The target is the VOC domain of metapyrocatechase, a catechol-cleaving enzyme from Pseudomonas putida. The site spans a helix, neighbouring strands and several loops, and the binder is a helical miniprotein of 88 residues.

Target sequence: RPGHVQLRVLDMSKALEHYVELLGLIEMDRDDQGRVYLKAWTEVDKFSLVLREADEPGMDFMGFKVVDEDALRQLERDLMAYGCAVEQLPAGELNSCGRRVRFQAPSGHHFELYAD

Starting binder: GAEEELEREFRRLRREALRVVREIREGDYDPKEVVEAFLNLFIGFALLLLEVEERGVEIPFEVVREFARAFRKLRRLIEENPEIRAYL

Modelled complex:
Amino acid sequence: RPGHVQLRVLDMSKALEHYVELLGLIEMDRDDQGRVYLKAWTEVDKFSLVLREADEPGMDFMGFKVVDEDALRQLERDLMAYGCAVEQLPAGELNSCGRRVRFQAPSGHHFELYAD
Amino acid sequence: GAEEELEREFRRLRREALRVVREIREGDYDPKEVVEAFLNLFIGFALLLLEVEERGVEIPFEVVREFARAFRKLRRLIEENPEIRAYL
Repeated sequence: RPGHVQLRVLDMSKALEHYVELLGLIEMDRDDQGRVYLKAWTEVDKFSLVLREADEPGMDFMGFKVVDEDALRQLERDLMAYGCAVEQLPAGELNSCGRRVRFQAPSGHHFELYAD
Repeated sequence: GAEEELEREFRRLRREALRVVREIREGDYDPKEVVEAFLNLFIGFALLLLEVEERGVEIPFEVVREFARAFRKLRRLIEENPEIRAYL
């Protein structure tokens, strides 16, 4: 299940006008990298939109939640056996998120798996 | 051109949101599928906004606002329906 997506936007103020003012999303957090964390609901919504300002728009990665740590370890092994380069991100690098396993799909898009 | 193509895509997402709203009101829906549709609309909207920035085109604010109104209506129905909320 999709759990988050991180996007690069050219103009943070314009993006927030669309997402917060128009769509009604809630700003939950900001971090010291300048990322802005948005959700549709404060308590029940498990999906997060993460925004950062950059010189070019695009998607940094999409994250998918897996059932538990054992499933995450198995999927990591499967990806490596398939031949994917796998990068690990420590717990807390993305606010409120445990360790993440990042890989690049054949399409060139980056995906992440995490359990917590 | 690109502006017209993207405007059509925003309007397509709006129609999909309103279709889901109708299904909820008529009682003909699967709560899990409603949550999936909501997430797909959210992600689809975000990707269209990125495409607007990437192509450097302008989309009339009202086109974006029309989608936002439909999205908020669906969000409200989900919030009001404990059966659907359970799948968030």

The binder's helix 2 lies across target residues including L7, Y19 and F47, while helix 3 runs from the target's L22 and L23 to its W41. All structures and binding outcomes here come from computation, not experiment. Each mutant is built on the running best and compared with it. Changed residues always belong to the binder, and the partners they touch to the target.

## Mutant 1

Problem: E53 touches the target's V9, L10 and P57 and hydrogen-bonds to the L10 backbone, while V64 touches L22. What do E53W and V64W do?

Solution: Predicted binding is greatly reduced. W53 meets V9 and A15, and W64 meets H18 and L22. Losing the backbone bond may contribute.

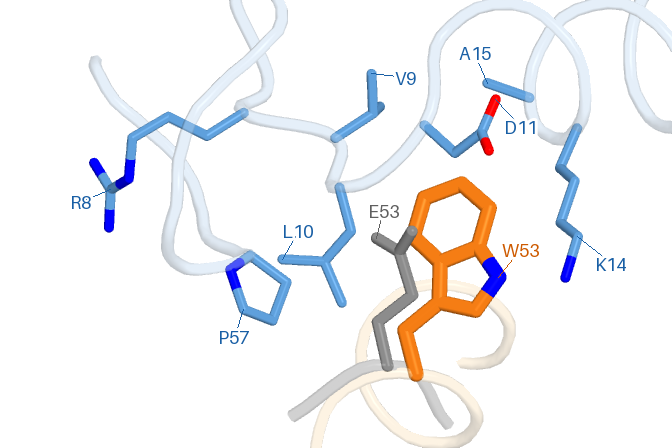
E53W near target V9, L10 and P57, with the old side chain gray, the new one orange and target residues blue. Here and below, any dashes link polar atoms that lie close in one sampled model; only those that persist from model to model count as bonds in the text.

## Mutant 2

Problem: A46 rests on target Y19, and F61 on E17 and L22. How do A46V and F61K fare?

Solution: Predicted binding is essentially unchanged. V46 adds L7, and K61 forms salt bridges with E17 and E21, perhaps too exposed to water to gain much.

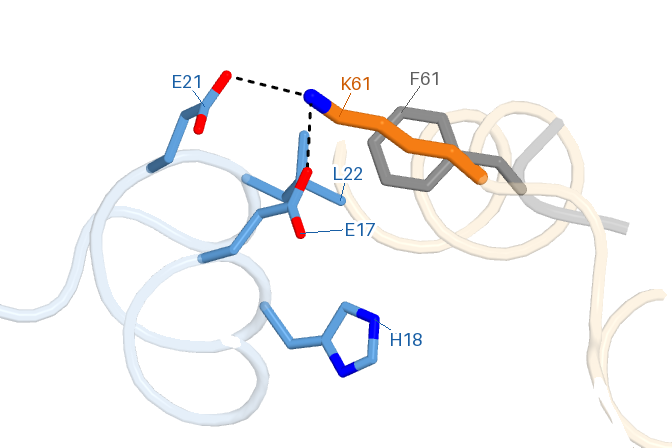
F61K beside target E17, E21 and L22.

## Mutant 3

Problem: L50 sits against target L7 and G58, near E53's bond to L10. What about L50Y with E53W?

Solution: This mutant ranks far worse, and its placement is uncertain. Two large rings may crowd this end of the site.

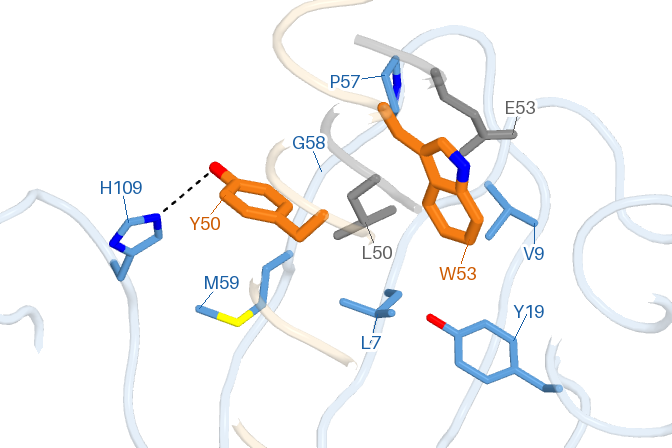
E53W and L50Y with target L7, V9, P57 and G58.

## Mutant 4

Problem: E53 holds the target's L10 backbone, whereas E79 only grazes W41. What follows from E53F and E79I?

Solution: The pair comes out far behind in the prediction, with no reliable bound structure. An aromatic residue at 53 is again the suspect.

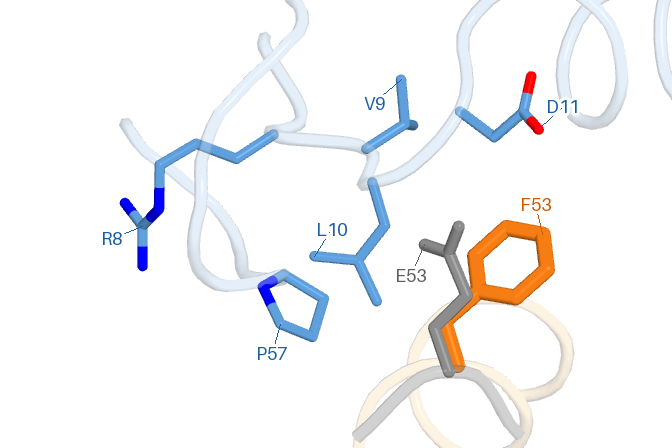
E53F near target V9, L10 and P57.

## Mutant 5

Problem: L49 touches target H18 and Y19, F61 touches E17 and L22, and Y87's backbone bonds to R1. Where do L49D, F61Q and Y87A rank?

Solution: They rank about level. D49 hydrogen-bonds to H18 and Q61 to E17, while A87 has no stable partner. The new bonds may offset lost packing.

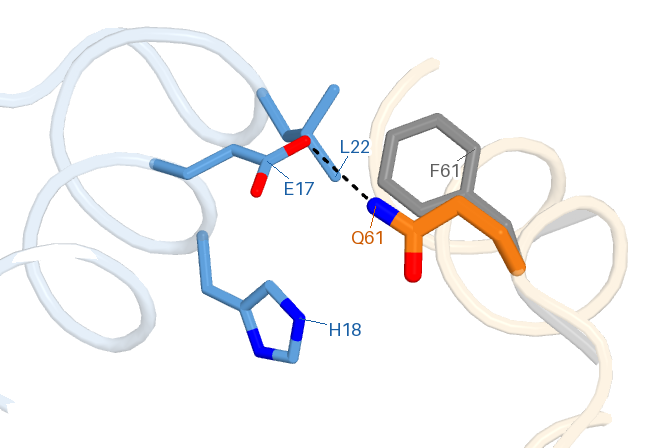
F61Q beside target E17, H18 and L22.

## Mutant 6

Problem: R75 in helix 3 bonds to the target backbone at G24 and A40 and leans on W41; Y87 bonds to R1. What do R75W and Y87E do?

Solution: Predicted binding is slightly improved, making this the running best. W75 covers G24, L25, A40 and W41, plausibly replacing hydrogen bonds with packing. E87 keeps the R1 bond, which uses its backbone.

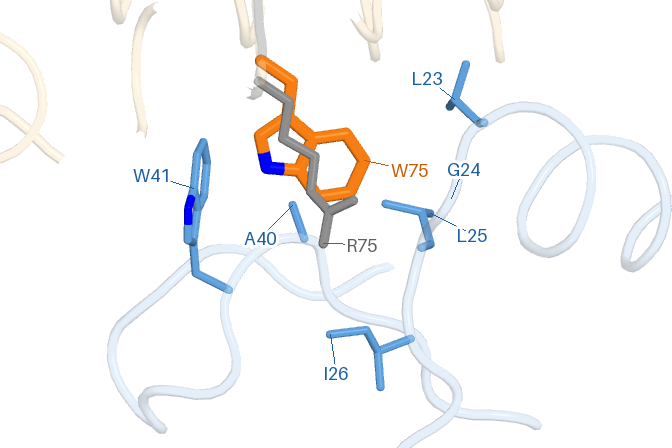
R75W among target G24, L25, A40 and W41.

## Mutant 7

Problem: In helix 2, L39 touches target R1 and F47, and L50 touches L7 and G58. How do L39D and L50V compare?

Solution: The predicted effect is neutral. D39 pairs with K46 and V50 adds P57, but polar contacts lost elsewhere may cancel these gains.

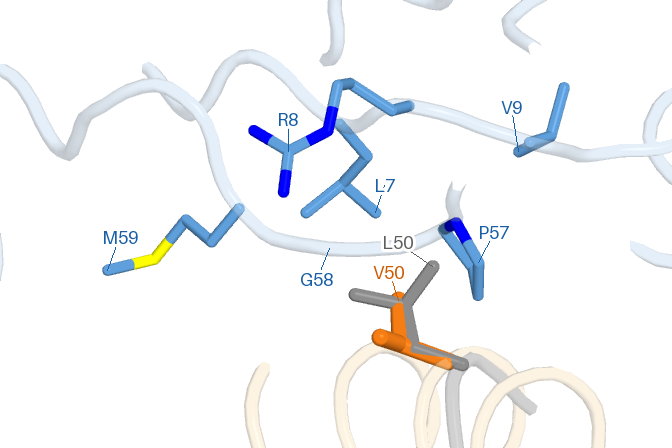
L50V beside target L7, P57 and G58.

## Mutant 8

Problem: V35 skims target R1, F45 lies on Y19 and L23, and the terminal L88 meets W41 and K46. What happens with V35Y, F45I and L88V?

Solution: The result is a far poorer predicted binder that cannot be placed reliably. Removing F45's ring from a hydrophobic patch could be responsible, though no change is tested alone.

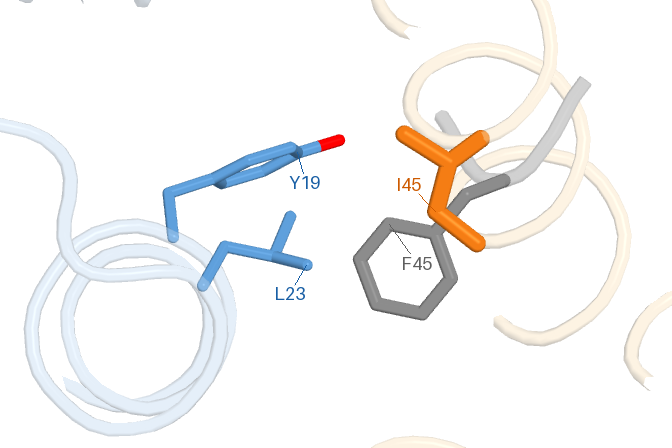
F45I with target Y19 and L23.

## Mutant 9

Problem: F71 contacts target L23, and L88 contacts W41 and K46. What about F71Y and L88W?

Solution: The ranking hardly moves. Both keep their partners, and W88's backbone bonds to R1. There seems to be room for the extra bulk, but little reward.

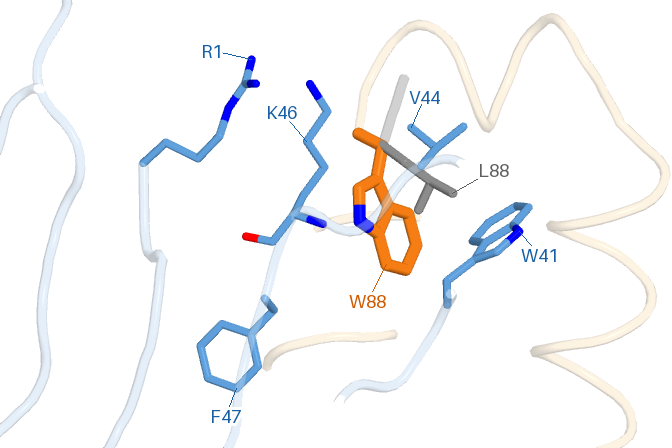
L88W near target R1, W41 and K46.

## Mutant 10

Problem: E36 has no steady partner, while W75 covers target G24, L25, A40 and W41. How do E36D and W75R fare?

Solution: They come out slightly ahead in the prediction and are kept. D36 forms a salt bridge with R1, and R75 regains its backbone bonds. Swaps in both directions at 75 accompany small gains, so neither residue is clearly preferred.

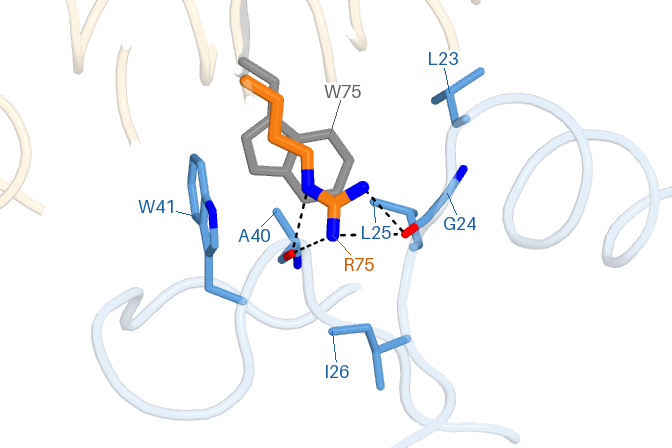
W75R among target G24, A40 and W41.

## Mutant 11

Problem: V35 now rests on target R1, and I78 on W41. What follows from V35W and I78F?

Solution: Predicted binding is reduced. W35 turns to W41 and K46, F78 stays on W41, and other contacts with R1 and P2 disappear. Crowding around W41 may disturb the fit.

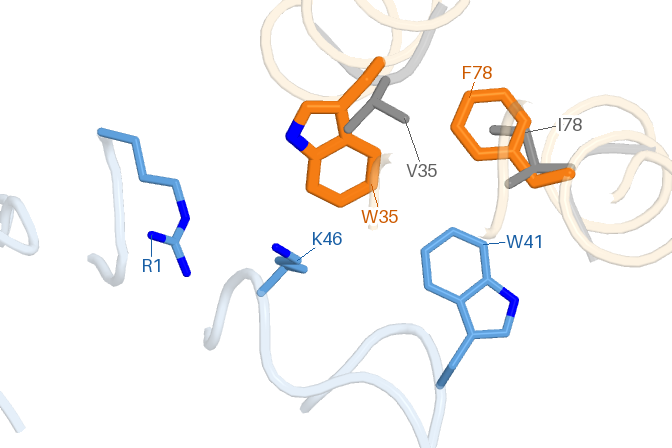
V35W and I78F with target R1, W41 and K46.

## Mutant 12

Problem: K32 brushes target R1, and L50 touches L7 and G58. Where do K32E and L50V rank?

Solution: They rank slightly better and join the running best. V50 adds P57; E32 still only brushes R1, though its negative charge may suit that arginine. L50V also appears in the neutral mutant 7, so its share is unclear.

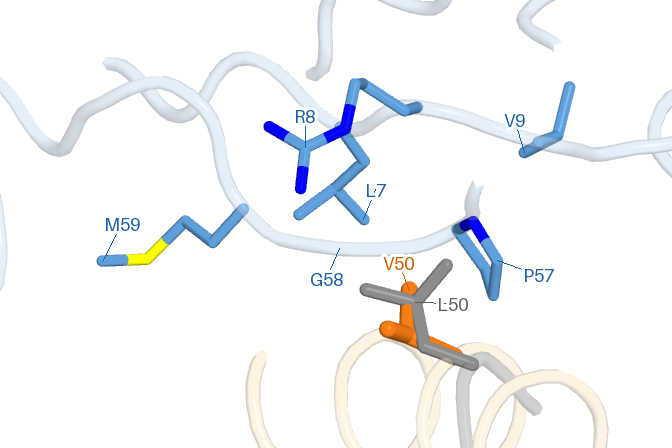
L50V against target L7, P57 and G58.

## Mutant 13

Problem: V64 now touches target H18, and R75 engages G24, A40 and W41. What do V64I and R75A do?

Solution: Predicted binding is about the same. I64 keeps H18, and A75 keeps only W41, suggesting that the arginine's hydrogen bonds are dispensable.

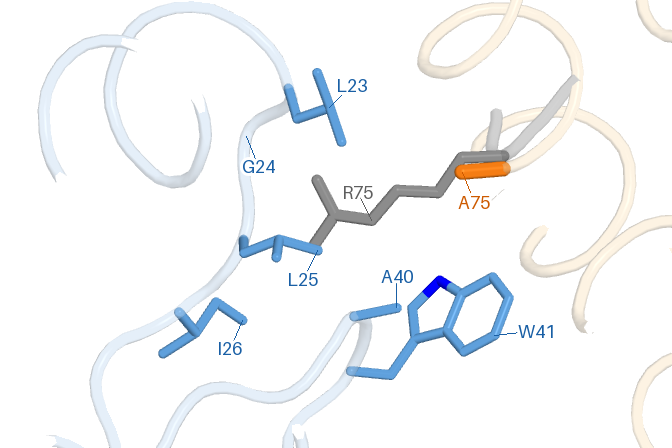
R75A near target G24, A40 and W41.

## Mutant 14

Problem: L49 lies on target H18 and Y19, and I78 on W41. How do L49Y and I78V compare?

Solution: They come out level in the prediction. Y49 adds V9 and A15, bonding to the latter's backbone, and V78 retains W41. The contacts do not explain the lack of gain.

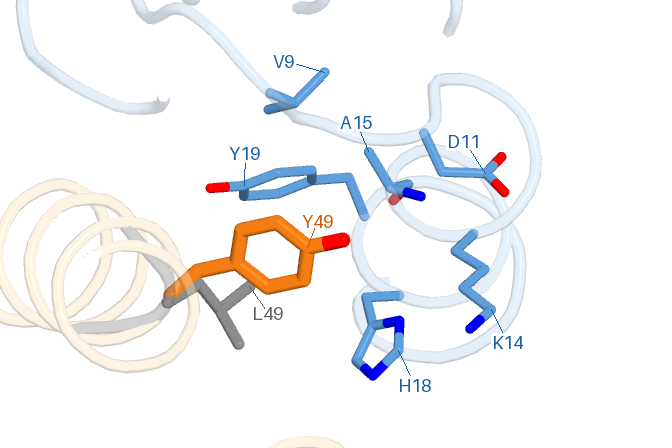
L49Y among target V9, A15, H18 and Y19.

## Mutant 15

Problem: F42 sits against the target's L25, F47 and L49, V64 touches H18, and E87 bonds to R1. What happens with F42L, V64L and E87Y?

Solution: This is a better predicted binder and becomes the running best. L42 keeps L25 and F47, and the other two retain their partners. The leucines may fit more comfortably, but the contacts offer no clear explanation.

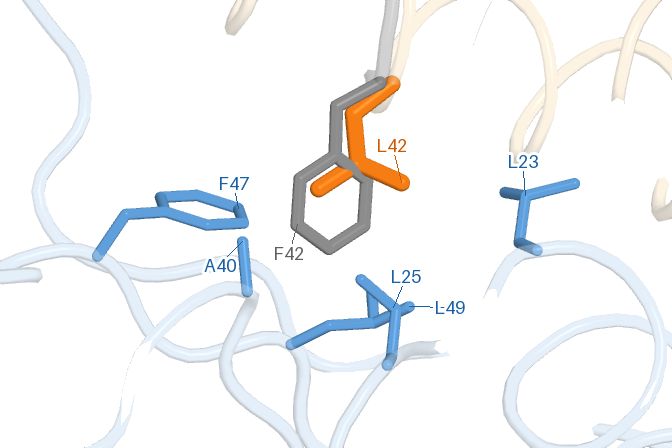
F42L with target L25, F47 and L49.

## Mutant 16

Problem: E53 bonds to target L10, R75 bonds to A40, and L88 touches W41 and V44. What about E53Q, R75T and L88D?

Solution: Predicted binding barely changes. Q53 and T75 lose those bonds but keep their packing. D88 hydrogen-bonds to W41, D45 and K46, which may compensate despite the nearby negative charge of D45.

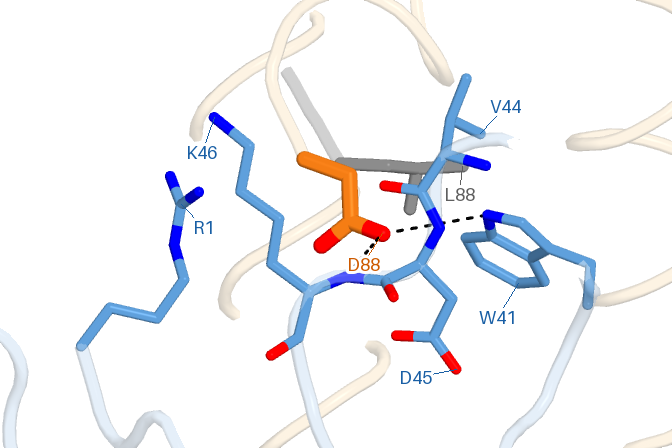
L88D near target W41, D45 and K46.

## Mutant 17

Problem: F38 lies on target A40 and W41, F61 on L22, and L88 on W41 and V44. How do F38I, F61I and L88I fare?

Solution: The predicted effect is strongly negative. The binder shifts, I38 loses A40, and D36's salt bridge breaks, although I61 keeps L22 and I88 gains backbone bonds. Positions 61 and 88 tolerate other changes, so suspicion falls on F38I.

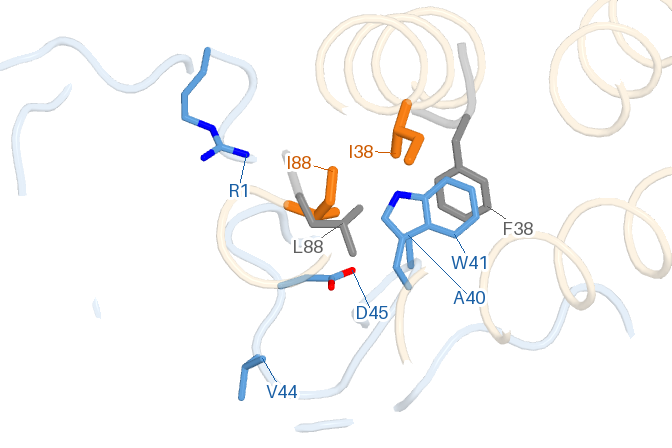
L88I and F38I with target R1, A40, W41 and V44.

## Mutant 18

Problem: R55 has no lasting target contact, A68 touches L22, and L88 touches W41 and V44. What follows from R55E, A68G and L88A?

Solution: The mutant ranks about the same. G68 only skims the target, while A88 keeps W41 and gains a backbone bond to K46, perhaps making up for its smaller size.

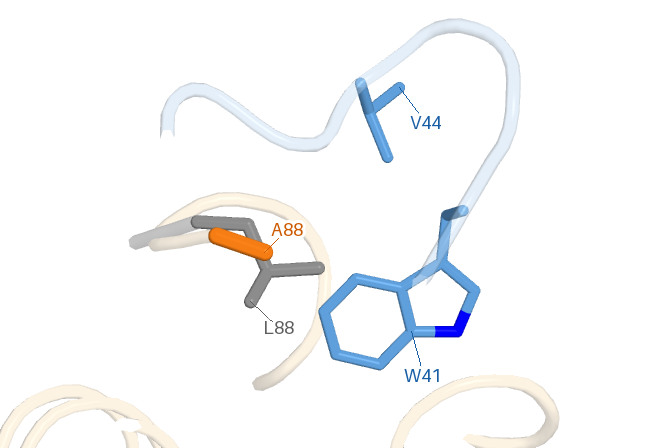
L88A beside target W41 and V44.

## Mutant 19

Problem: The binder's L47 grazes target L7 and M59, and E53 bonds to L10 and touches P57. What do L47H and E53L do?

Solution: They come out behind in the prediction. H47 meets M59, while L53 keeps only P57. Losing L10 may matter, though the histidine could also contribute.

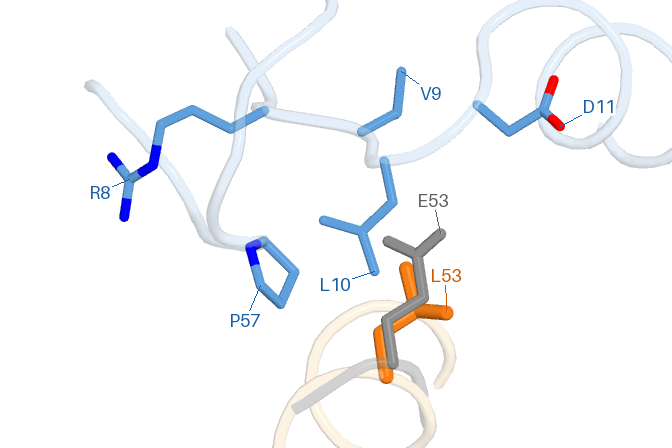
E53L near target L10 and P57.

## The overall best

Mutant 15 is the overall best and ranks far better than the start. It carries K32E, E36D, F42L, L50V and V64L, with positions 75 and 87 back at their starting residues.

Final binder: GAEEELEREFRRLRREALRVVREIREGDYDPEEVVDAFLNLLIGFALLLVEVEERGVEIPFEVLREFARAFRKLRRLIEENPEIRAYL

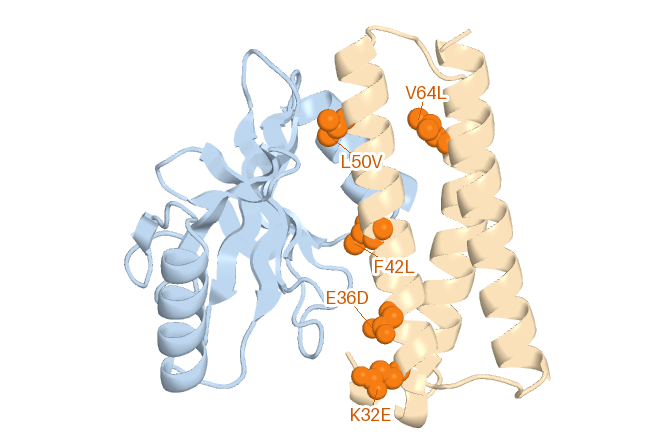
The final complex, with the target pale blue, the binder pale orange and side chains that differ from the start as orange spheres.

## What this target wants

The predictions favor a hydrophobic face on the binder's helix 2: F38 against target A40 and W41, F45 against Y19 and L23, leucine at 42 against L25 and F47, and a modest aliphatic residue at 50 beside L7. Helix 3 adds nonpolar cover for the target's H18, L22 and L23.

At the edges, they favor acidic residues at binder positions 32 and 36 near target R1, and glutamate at 53 by the L10 backbone, with glutamine tolerated. Binder positions 49, 61, 75, 87 and 88 accept varied chemistry.

The changes to avoid in the binder appear to be aromatics at 35, large nonpolar residues at 53, and isoleucine in place of F38 or F45. Every mutant combines changes, so these preferences remain inferences.